# Reshaping a nanobody against a bacterial YCII-related protein

The target, a bacterial YCII-related domain-containing protein: MHALAKRLTTEEIKRAWMGWFTKYGDKFTDSGNPFMPGKEVTSAEVKDLPHDKNAITGYSIIKAESMDEALKIAQDCPMITSMRVYEAATM

The starting nanobody (VHH), numbered sequentially along its chain: DVQLVESGGGLVQPGGSLRLSCAASGDISDIVETGWYRQAPGKQRELVATIRINGSPNYADSVKGRFTISRDNAKNTVYLQMNSLRPEDTAVYYCNAKKLMDGGPLAPYWGQGTLVTVSS

Predicted starting complex, target first:
């Protein structure tokens, strides 16, 4: 059970997110956008992806010196479920 | 519930300058990022410059050193100072704000755009 499951108000949760964006503002190049419901394409088919609590619902882009730094920033996030962290190569 | 109004676009010669303004009104609490995007005819909309809630700017490589983003919190207005303008800067410039919403990811809001034409 995540610490945020202790019946925090909507305002308390929002304030924690605002704090996170403020604290790491120097790291963000794009704070993010929400995702519309997605689809998965294979060689055989196109499927609608579910848009439930397990869906990826948005993204953020940061510049970090290492994957370790990116993970520390992500762990400090007051997320409800999880955050998947990837490094994209820029050439 | 957030309205963004751009102004300051126009016709300018290469090497000239313009200053764009984006005035925000409505429920402007909890905006975490404001910025400028542009779209030239036949091209995809691209990021130009953004400013985070803590004041940190970010710029596209193509405008670094020529454009400066700034914010006046008292006026709820974000500015884009565009210097050393080139013909390839010709585009419609759109203001964007990203607002933190209850229980969800950021919600984007867009202005209507202001045309910048850089031509002899």
């Amino acid at each position: 059970m995540h610490a945020l499951a202790k019946r925090l108000t909507t305002e308390e949760i929002k304030r924690a997110w605002m704090g996170w964006f403020t604290k790491y503002g120097d790291k963000f190049t794009d704070s993010g956008n929400p995702f519309m419901p997605g689809k998965e394409v294979t060689s055989a088919e196109v499927k609608d992806l579910p848009h439930d609590k397990n869906a990826i619902t948005g993204y953020s882009i940061i510049k970090a010196e290492s994957m370790d730094e990116a993970l520390k920033i992500a762990q400090d996030c007051p997320m409800i479920t999880s955050m998947r962290v990837y490094e994209a190569a820029t050439m | 519930d957030v309205q963004l109004v751009e102004s300051g676009g126009g016709l300018v010669q290469p090497g000239g300058s313009l200053r764009l303004s984006c005035a925000a009104s409505g429920d402007i609490s909890d905006i975490v990022e404001t910025g400028w995007y542009r779209q030239a005819p036949g091209k995809q909309r691209e990021l130009v410059a953004t400013i985070r809630i803590n004041g940190s700017p970010n710029y596209a490589d193509s405008v670094k050193g020529r454009f400066t983003i700034s914010r006046d919190n008292a006026k709820n207005t974000v500015y884009l100072q565009m210097n050393s303008l080139r013909p390839e800067d010709t585009a419609v410039y759109y203001c964007n704000a990203k607002k933190l919403m209850d229980g969800g990811p950021l919600a984007p809001y867009w202005g209507q755009g202001t045309l910048v034409t850089v031509s002899s």

The target's site combines helical residues, including K14, W17, M18, F21, T22 and D26, with loops that carry F28 to P34 and T57 to S60. All three of the binder's CDR loops reach it. Every structure and change in binding here is a computational prediction, with nothing observed experimentally.

Mutations are always in the binder. Each mutant is built on and compared with the baseline, the best design so far.

## S56→N

Problem: What happens when a small CDR2 serine becomes asparagine?

Solution: The mutant ranks lower. S56 hydrogen-bonds to target D26, whereas N56 rests against D26 and bonds to the backbone of target G25. Binder N54 also loses its bond to the backbone of target T22, so the cost may lie in disturbing a neighbor.

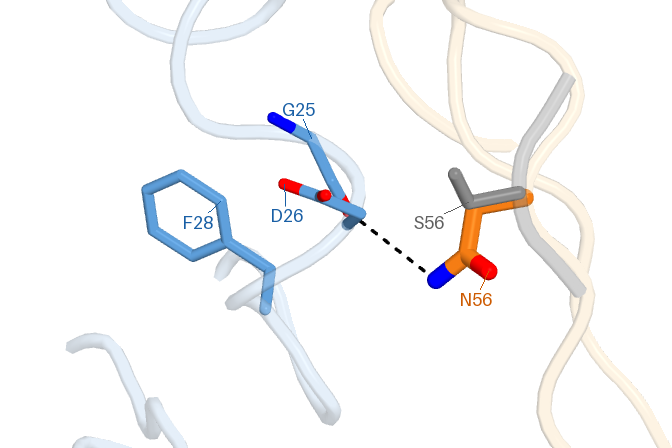
S56→N near target G25, D26 and F28, with the old side chain gray, the new one orange and the target blue. These views use one predicted model apiece and draw its polar contacts as dashes; the text goes by what most predictions agree on, which may be fewer bonds.

## E33→D and I53→T

Problem: Can CDR1 take a shorter acid while CDR2 takes a polar threonine?

Solution: The pair makes a poorer predicted binder, with no reliable pose. In the baseline, E33 hydrogen-bonds to the side chain and backbone of target S31, and I53 lies against target F21 and T22. Lost reach or lost nonpolar surface could be responsible.

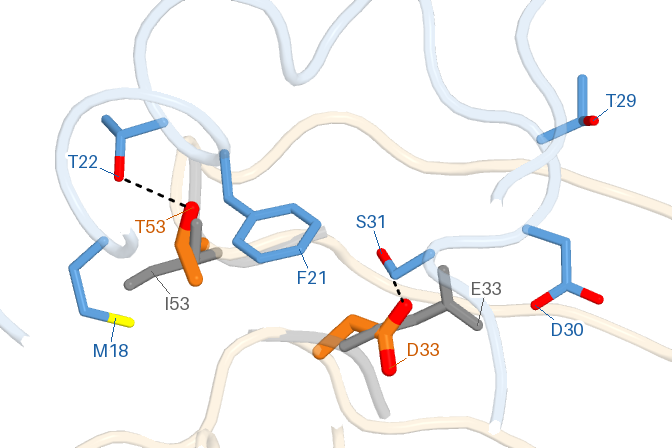
I53→T and E33→D near target F21, T22, D30 and S31.

## E33→R

Problem: What does reversing the charge at CDR1 position 33 do?

Solution: The mutant ranks far worse. E33 sits close to the like-charged target D30, which makes arginine look attractive, yet no dependable complex emerges. Glutamate's bonds to target S31 may matter more than that repulsion.

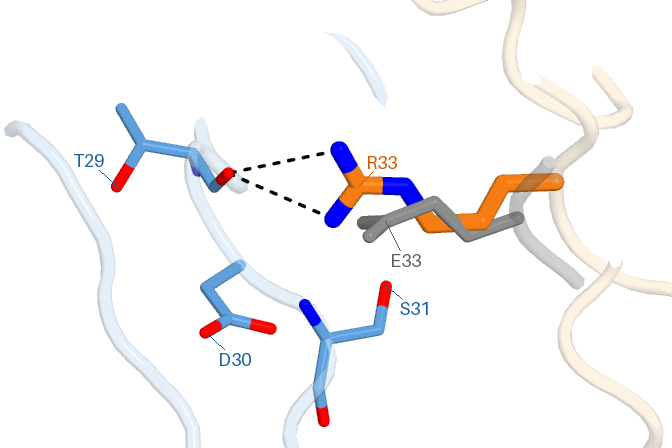
E33→R near target T29, D30 and S31.

## V32→H and E33→Y

Problem: How do two adjacent rings fare in CDR1?

Solution: They are computed to be highly unfavorable, and the pose is uncertain. V32 normally touches the nonpolar target M18 and F21, while E33 bonds to target S31. The rings may crowd both spots, though their effects cannot be separated.

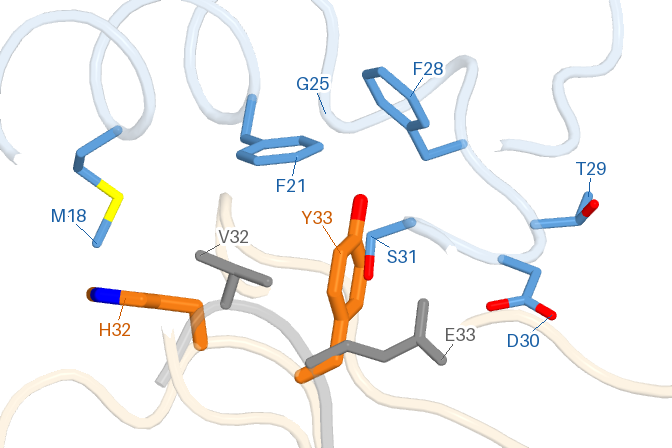
E33→Y and V32→H near target M18, F21, D30 and S31.

## N54→H and L106→H

Problem: What follows from placing histidine in both CDR2 and CDR3?

Solution: This is a much poorer predicted binder. In the baseline, N54 hydrogen-bonds to target D26 and the T22 backbone, and L106 leans on target F21 and S31. With no trustworthy pose for the mutant, which role suffers is unclear.

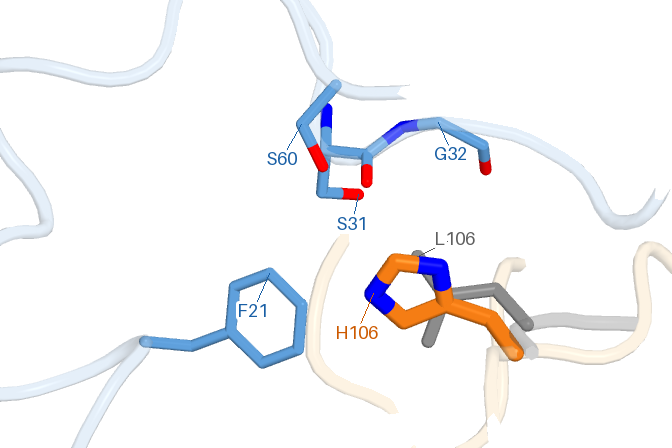
L106→H near target F21, S31, G32 and S60.

## I53→D and D102→E

Problem: What if CDR2 gains an acid and an acid in CDR3 grows longer?

Solution: The mutant ranks far lower, and its placement is unresolved. Aspartate puts a charge where I53 meets target F21, which is plausibly costly. Glutamate might also upset the salt bridge from D102 to target K14.

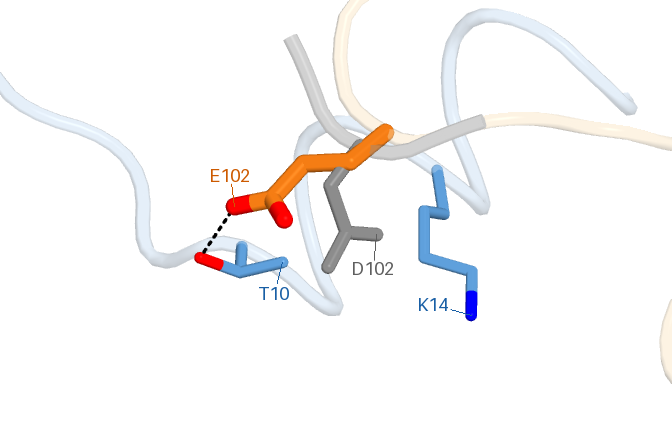
D102→E near target T10 and K14.

## D30→F and R52→M

Problem: What comes of making charged residues in CDR1 and CDR2 hydrophobic?

Solution: The mutant is predicted to bind more tightly and becomes the baseline. Binder D30 formed a salt bridge with target K14. F30 instead spreads along the target helix, over E11, K14, R15 and M18. R52 hydrogen-bonded to the backbone of target G25 and F28, while M52 nestles against both and also reaches F21 and S31.

Broader nonpolar contact probably outweighs the lost polar bonds, though neither mutation can be credited alone. Nearby, binder N54 and S56 release the side chain of target D26, and S56 bonds to its backbone.

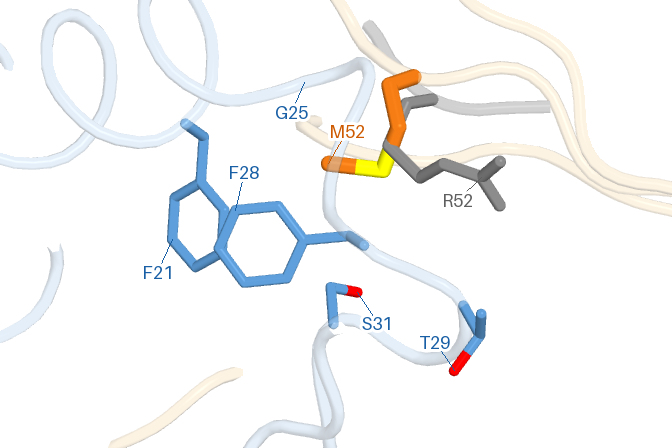
R52→M near target F21, G25, F28 and S31.

## E33→R with F30 and M52 in place

Problem: How does arginine at CDR1 position 33 fare on the new baseline?

Solution: It ranks worse. R33 forms a salt bridge with target D30 but gives up glutamate's bonds to target S31. Binder N58, K98 and P108 also lose contact with target T29, G32 and P34, respectively. One charge pair apparently cannot repay a looser fit along this loop.

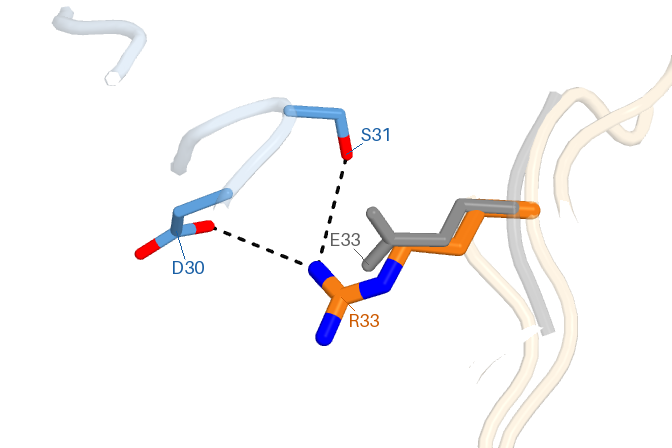
E33→R near target D30 and S31.

## N58→Q

Problem: Does lengthening this CDR2 amide matter?

Solution: Predicted binding is about the same, so the baseline keeps N58. Asparagine rests on target T29, while glutamine only grazes target D26, F28, T29 and K63. The extra length seems to find no firm partner.

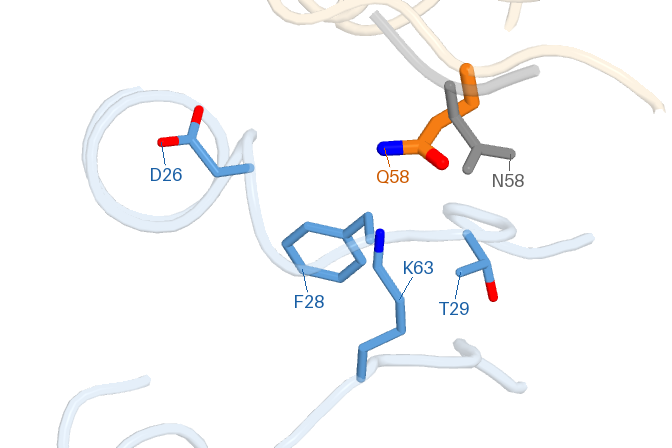
N58→Q near target D26, F28, T29 and K63.

## L100→R and P108→L

Problem: What happens when CDR3 trades a leucine for arginine and a proline for leucine?

Solution: The mutant is predicted to bind more weakly. L100 covers target W17 and M18, whereas R100 leaves M18 and lies against the positive target K14. Binder D102 loses its salt bridge to K14, and L106 leaves target F21. L108 adds target N33 to proline's contact with P34, but that seems insufficient compensation.

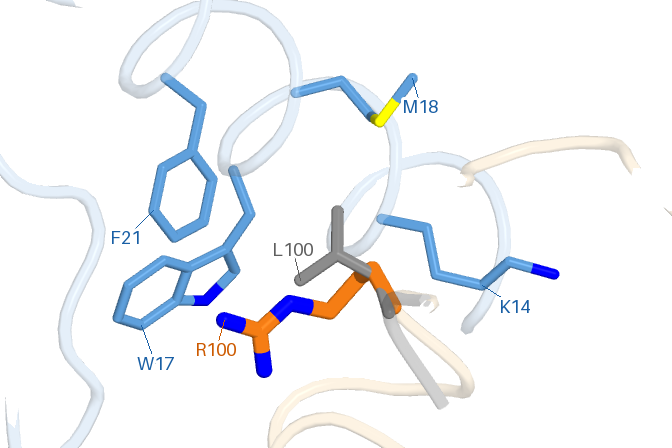
L100→R near target K14, W17, M18 and F21.

## M52→H and D102→E

Problem: How does histidine in CDR2 combine with a longer acid in CDR3?

Solution: The combination is computed to be strongly unfavorable. H52 keeps most of methionine's neighbors and hydrogen-bonds to target S31, but binder I53 loses target F21. E102 exchanges the salt bridge with target K14 for a hydrogen bond to target T10. A poorer fit around F21 may contribute, although these shifts hardly explain so large a drop.

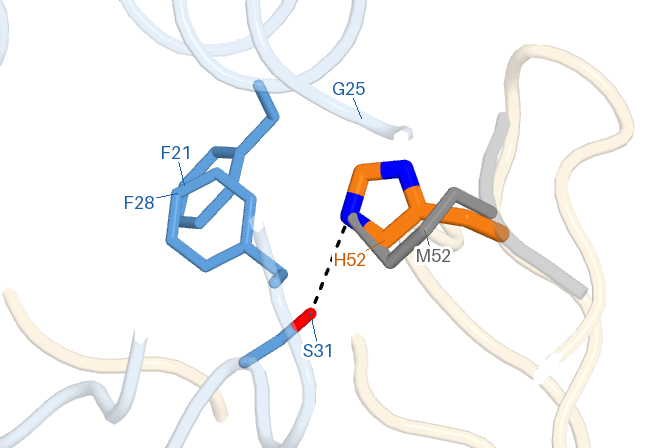
M52→H near target F21, G25, F28 and S31.

## E33→R and K98→R

Problem: What do arginines in CDR1 and CDR3 achieve together?

Solution: They give a poorer predicted binder. K98 pairs with target D30 and hydrogen-bonds to the backbone of target G32, while R98 bonds only to target N33. R33 takes over the salt bridge but abandons target S31. The original glutamate and lysine appear to match this loop better.

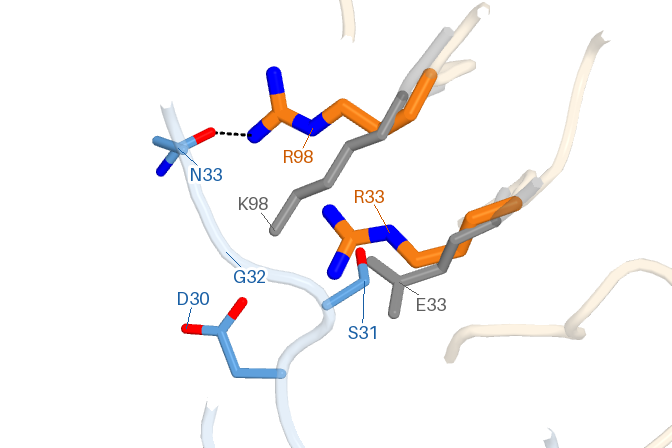
K98→R and E33→R near target D30, S31, G32 and N33.

## S56→K and L106→Y

Problem: Is there room for lysine in CDR2 and tyrosine in CDR3?

Solution: The mutant ranks lower. K56 touches target G25 and D26 without forming a salt bridge, and serine's backbone bond is gone. Y106 leaves target F21 and S31 for G32, N33 and P34, while binder E33 loses part of its hold on target S31. Uncovering F21 and S31 may be the cost.

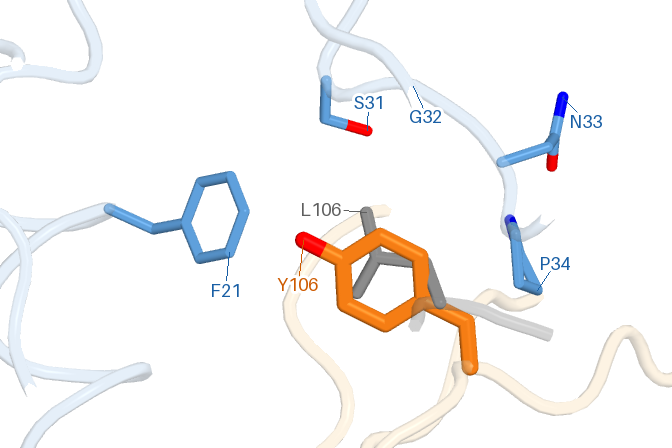
L106→Y near target F21, S31, G32, N33 and P34.

## L106→R and P108→G

Problem: How does CDR3 respond to arginine at 106 and glycine at 108?

Solution: The ranking is essentially unchanged, and the baseline stays. Like leucine, R106 touches target F21, and it also meets target G32 and bonds to the S31 backbone. G108 loses proline's contact with target P34. The effects may cancel, or both may be small.

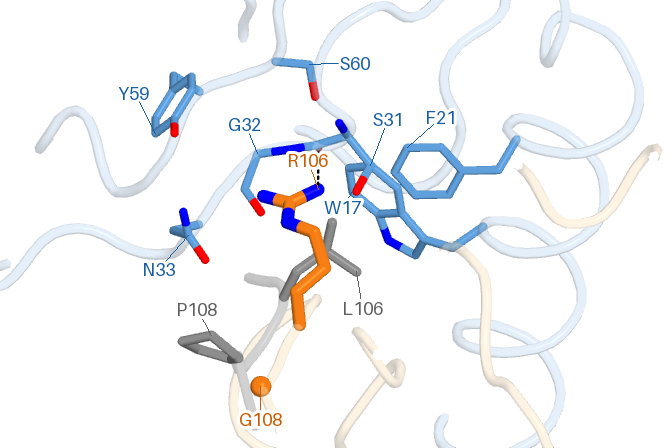
L106→R and P108→G near target F21, S31, G32 and N33.

## D102→S and L106→P

Problem: What results when CDR3 loses an acid and gains a proline?

Solution: This is a better predicted binder, and both mutations enter the baseline. S102 merely brushes target K14, giving up the salt bridge, while P106 keeps leucine's contacts with target F21 and S31. Binder V32, L100 and P105 gain target M18, K14 and N33, respectively, though P108 leaves target P34. Proline may stiffen the loop in a useful shape, but this pair does not isolate its effect.

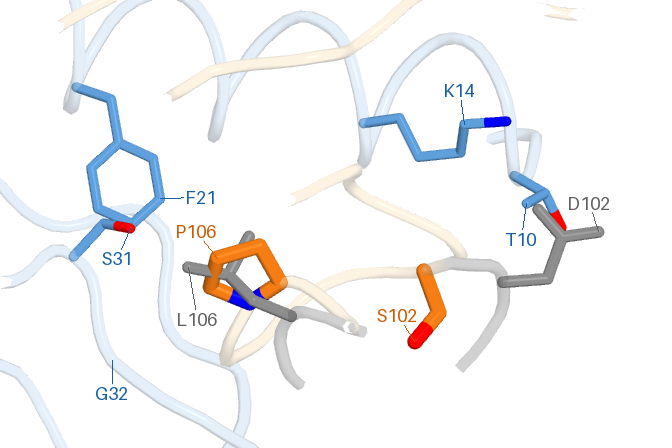
L106→P and D102→S near target T10, K14, F21 and S31.

## G104→W

Problem: What happens when the smallest residue becomes the largest in CDR3?

Solution: The mutant ranks higher, and W104 joins the baseline. Glycine scarcely reaches target W17. Tryptophan settles among target W17, F21, G58, Y59 and M83 and hydrogen-bonds to target S60, while binder A107 and P108 gain contact with target P34. This single mutation probably fills a vacant, largely hydrophobic pocket with a ring that also offers a polar NH.

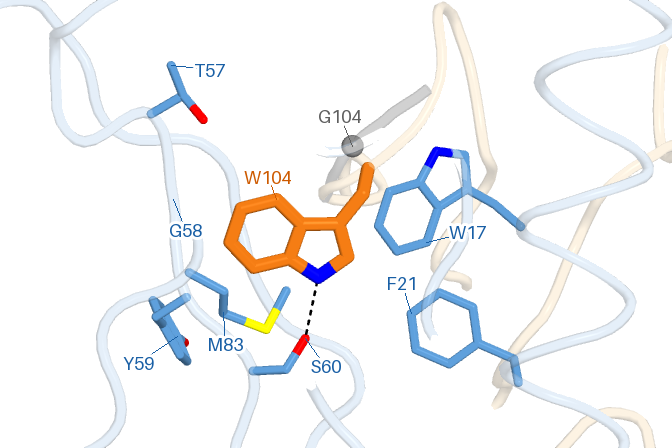
G104→W among target W17, F21, G58, Y59, S60 and M83.

## S56→Y and S102→D

Problem: What do tyrosine in CDR2 and a restored aspartate in CDR3 contribute?

Solution: The mutant ranks about level with the baseline, which is retained. Y56 lies against target G25 and D26, without serine's hydrogen bond. D102, like serine, only skims target T10, I13 and K14, and its salt bridge does not return. Neither serine seems essential in this setting.

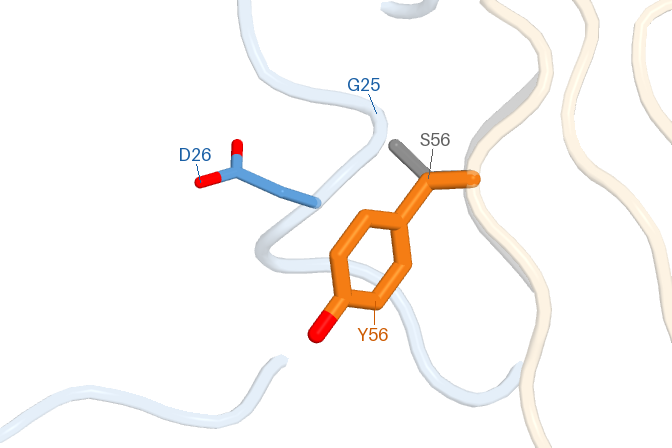
S56→Y near target G25 and D26.

## F30→Y and E33→K

Problem: How does CDR1 take an added hydroxyl together with a charge reversal?

Solution: The mutant is predicted to bind far more weakly. Y30 keeps phenylalanine's contacts and adds a hydrogen bond to target E11. K33 still bonds to the side chain of target S31 but loses its backbone, and binder K98 loses its salt bridge to target D30. Repulsion between the two lysines is a plausible cause, although tyrosine's share is unknown.

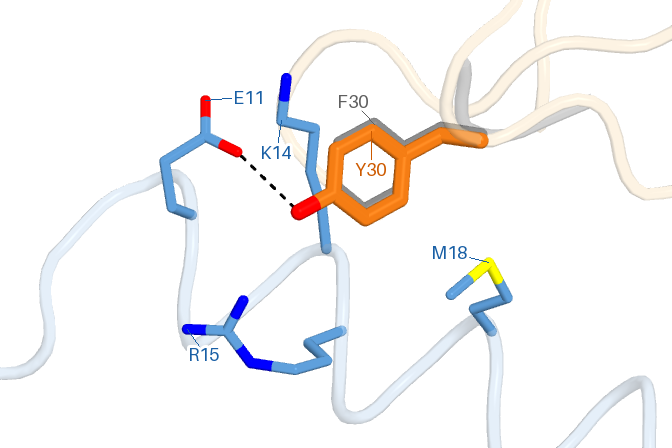
F30→Y near target E11, K14, R15 and M18.

## What this target wants from a binder

The best design carries D30→F, R52→M, D102→S, G104→W and L106→P. It ranks far higher than the starting nanobody, and its interface is modelled with confidence.

Its sequence: DVQLVESGGGLVQPGGSLRLSCAASGDISFIVETGWYRQAPGKQRELVATIMINGSPNYADSVKGRFTISRDNAKNTVYLQMNSLRPEDTAVYYCNAKKLMSGWPPAPYWGQGTLVTVSS

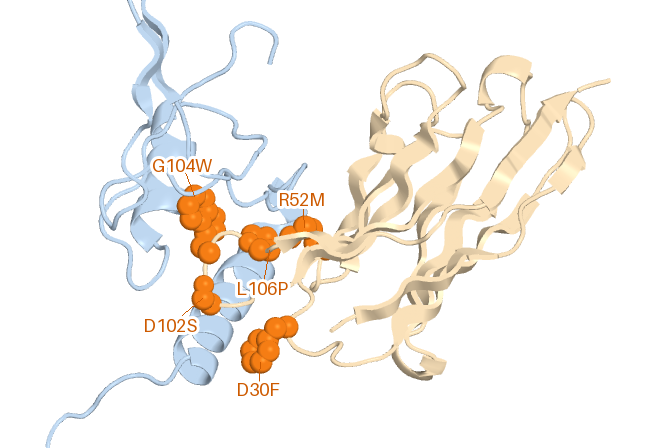
The whole final complex, with the target pale blue, the binder pale orange and the side chains that differ from the start as orange spheres.

The predictions favor nonpolar cover for the target's helical face around W17, M18 and F21, supplied by binder F30, V32, M52, I53, L100 and P106. The clearest individual gain is tryptophan at binder position 104, reaching the pocket between target W17, Y59 and M83.

Along the target's D30 to G32 loop, they favor a specific polar arrangement: binder E33 bonding to S31, and K98 pairing with D30 and the G32 backbone. Binder N54 adds a bond to the backbone of target T22. Binder positions 56, 58 and 102 appear more forgiving, though not to every substitution.

The predictions argue against replacing binder E33, since every mutant that does so ranks lower, even with a new salt bridge. More tentatively, because the evidence comes from paired mutations, they disfavor polar or charged replacements at binder 32, 52, 53 and 100, and glutamate at 102.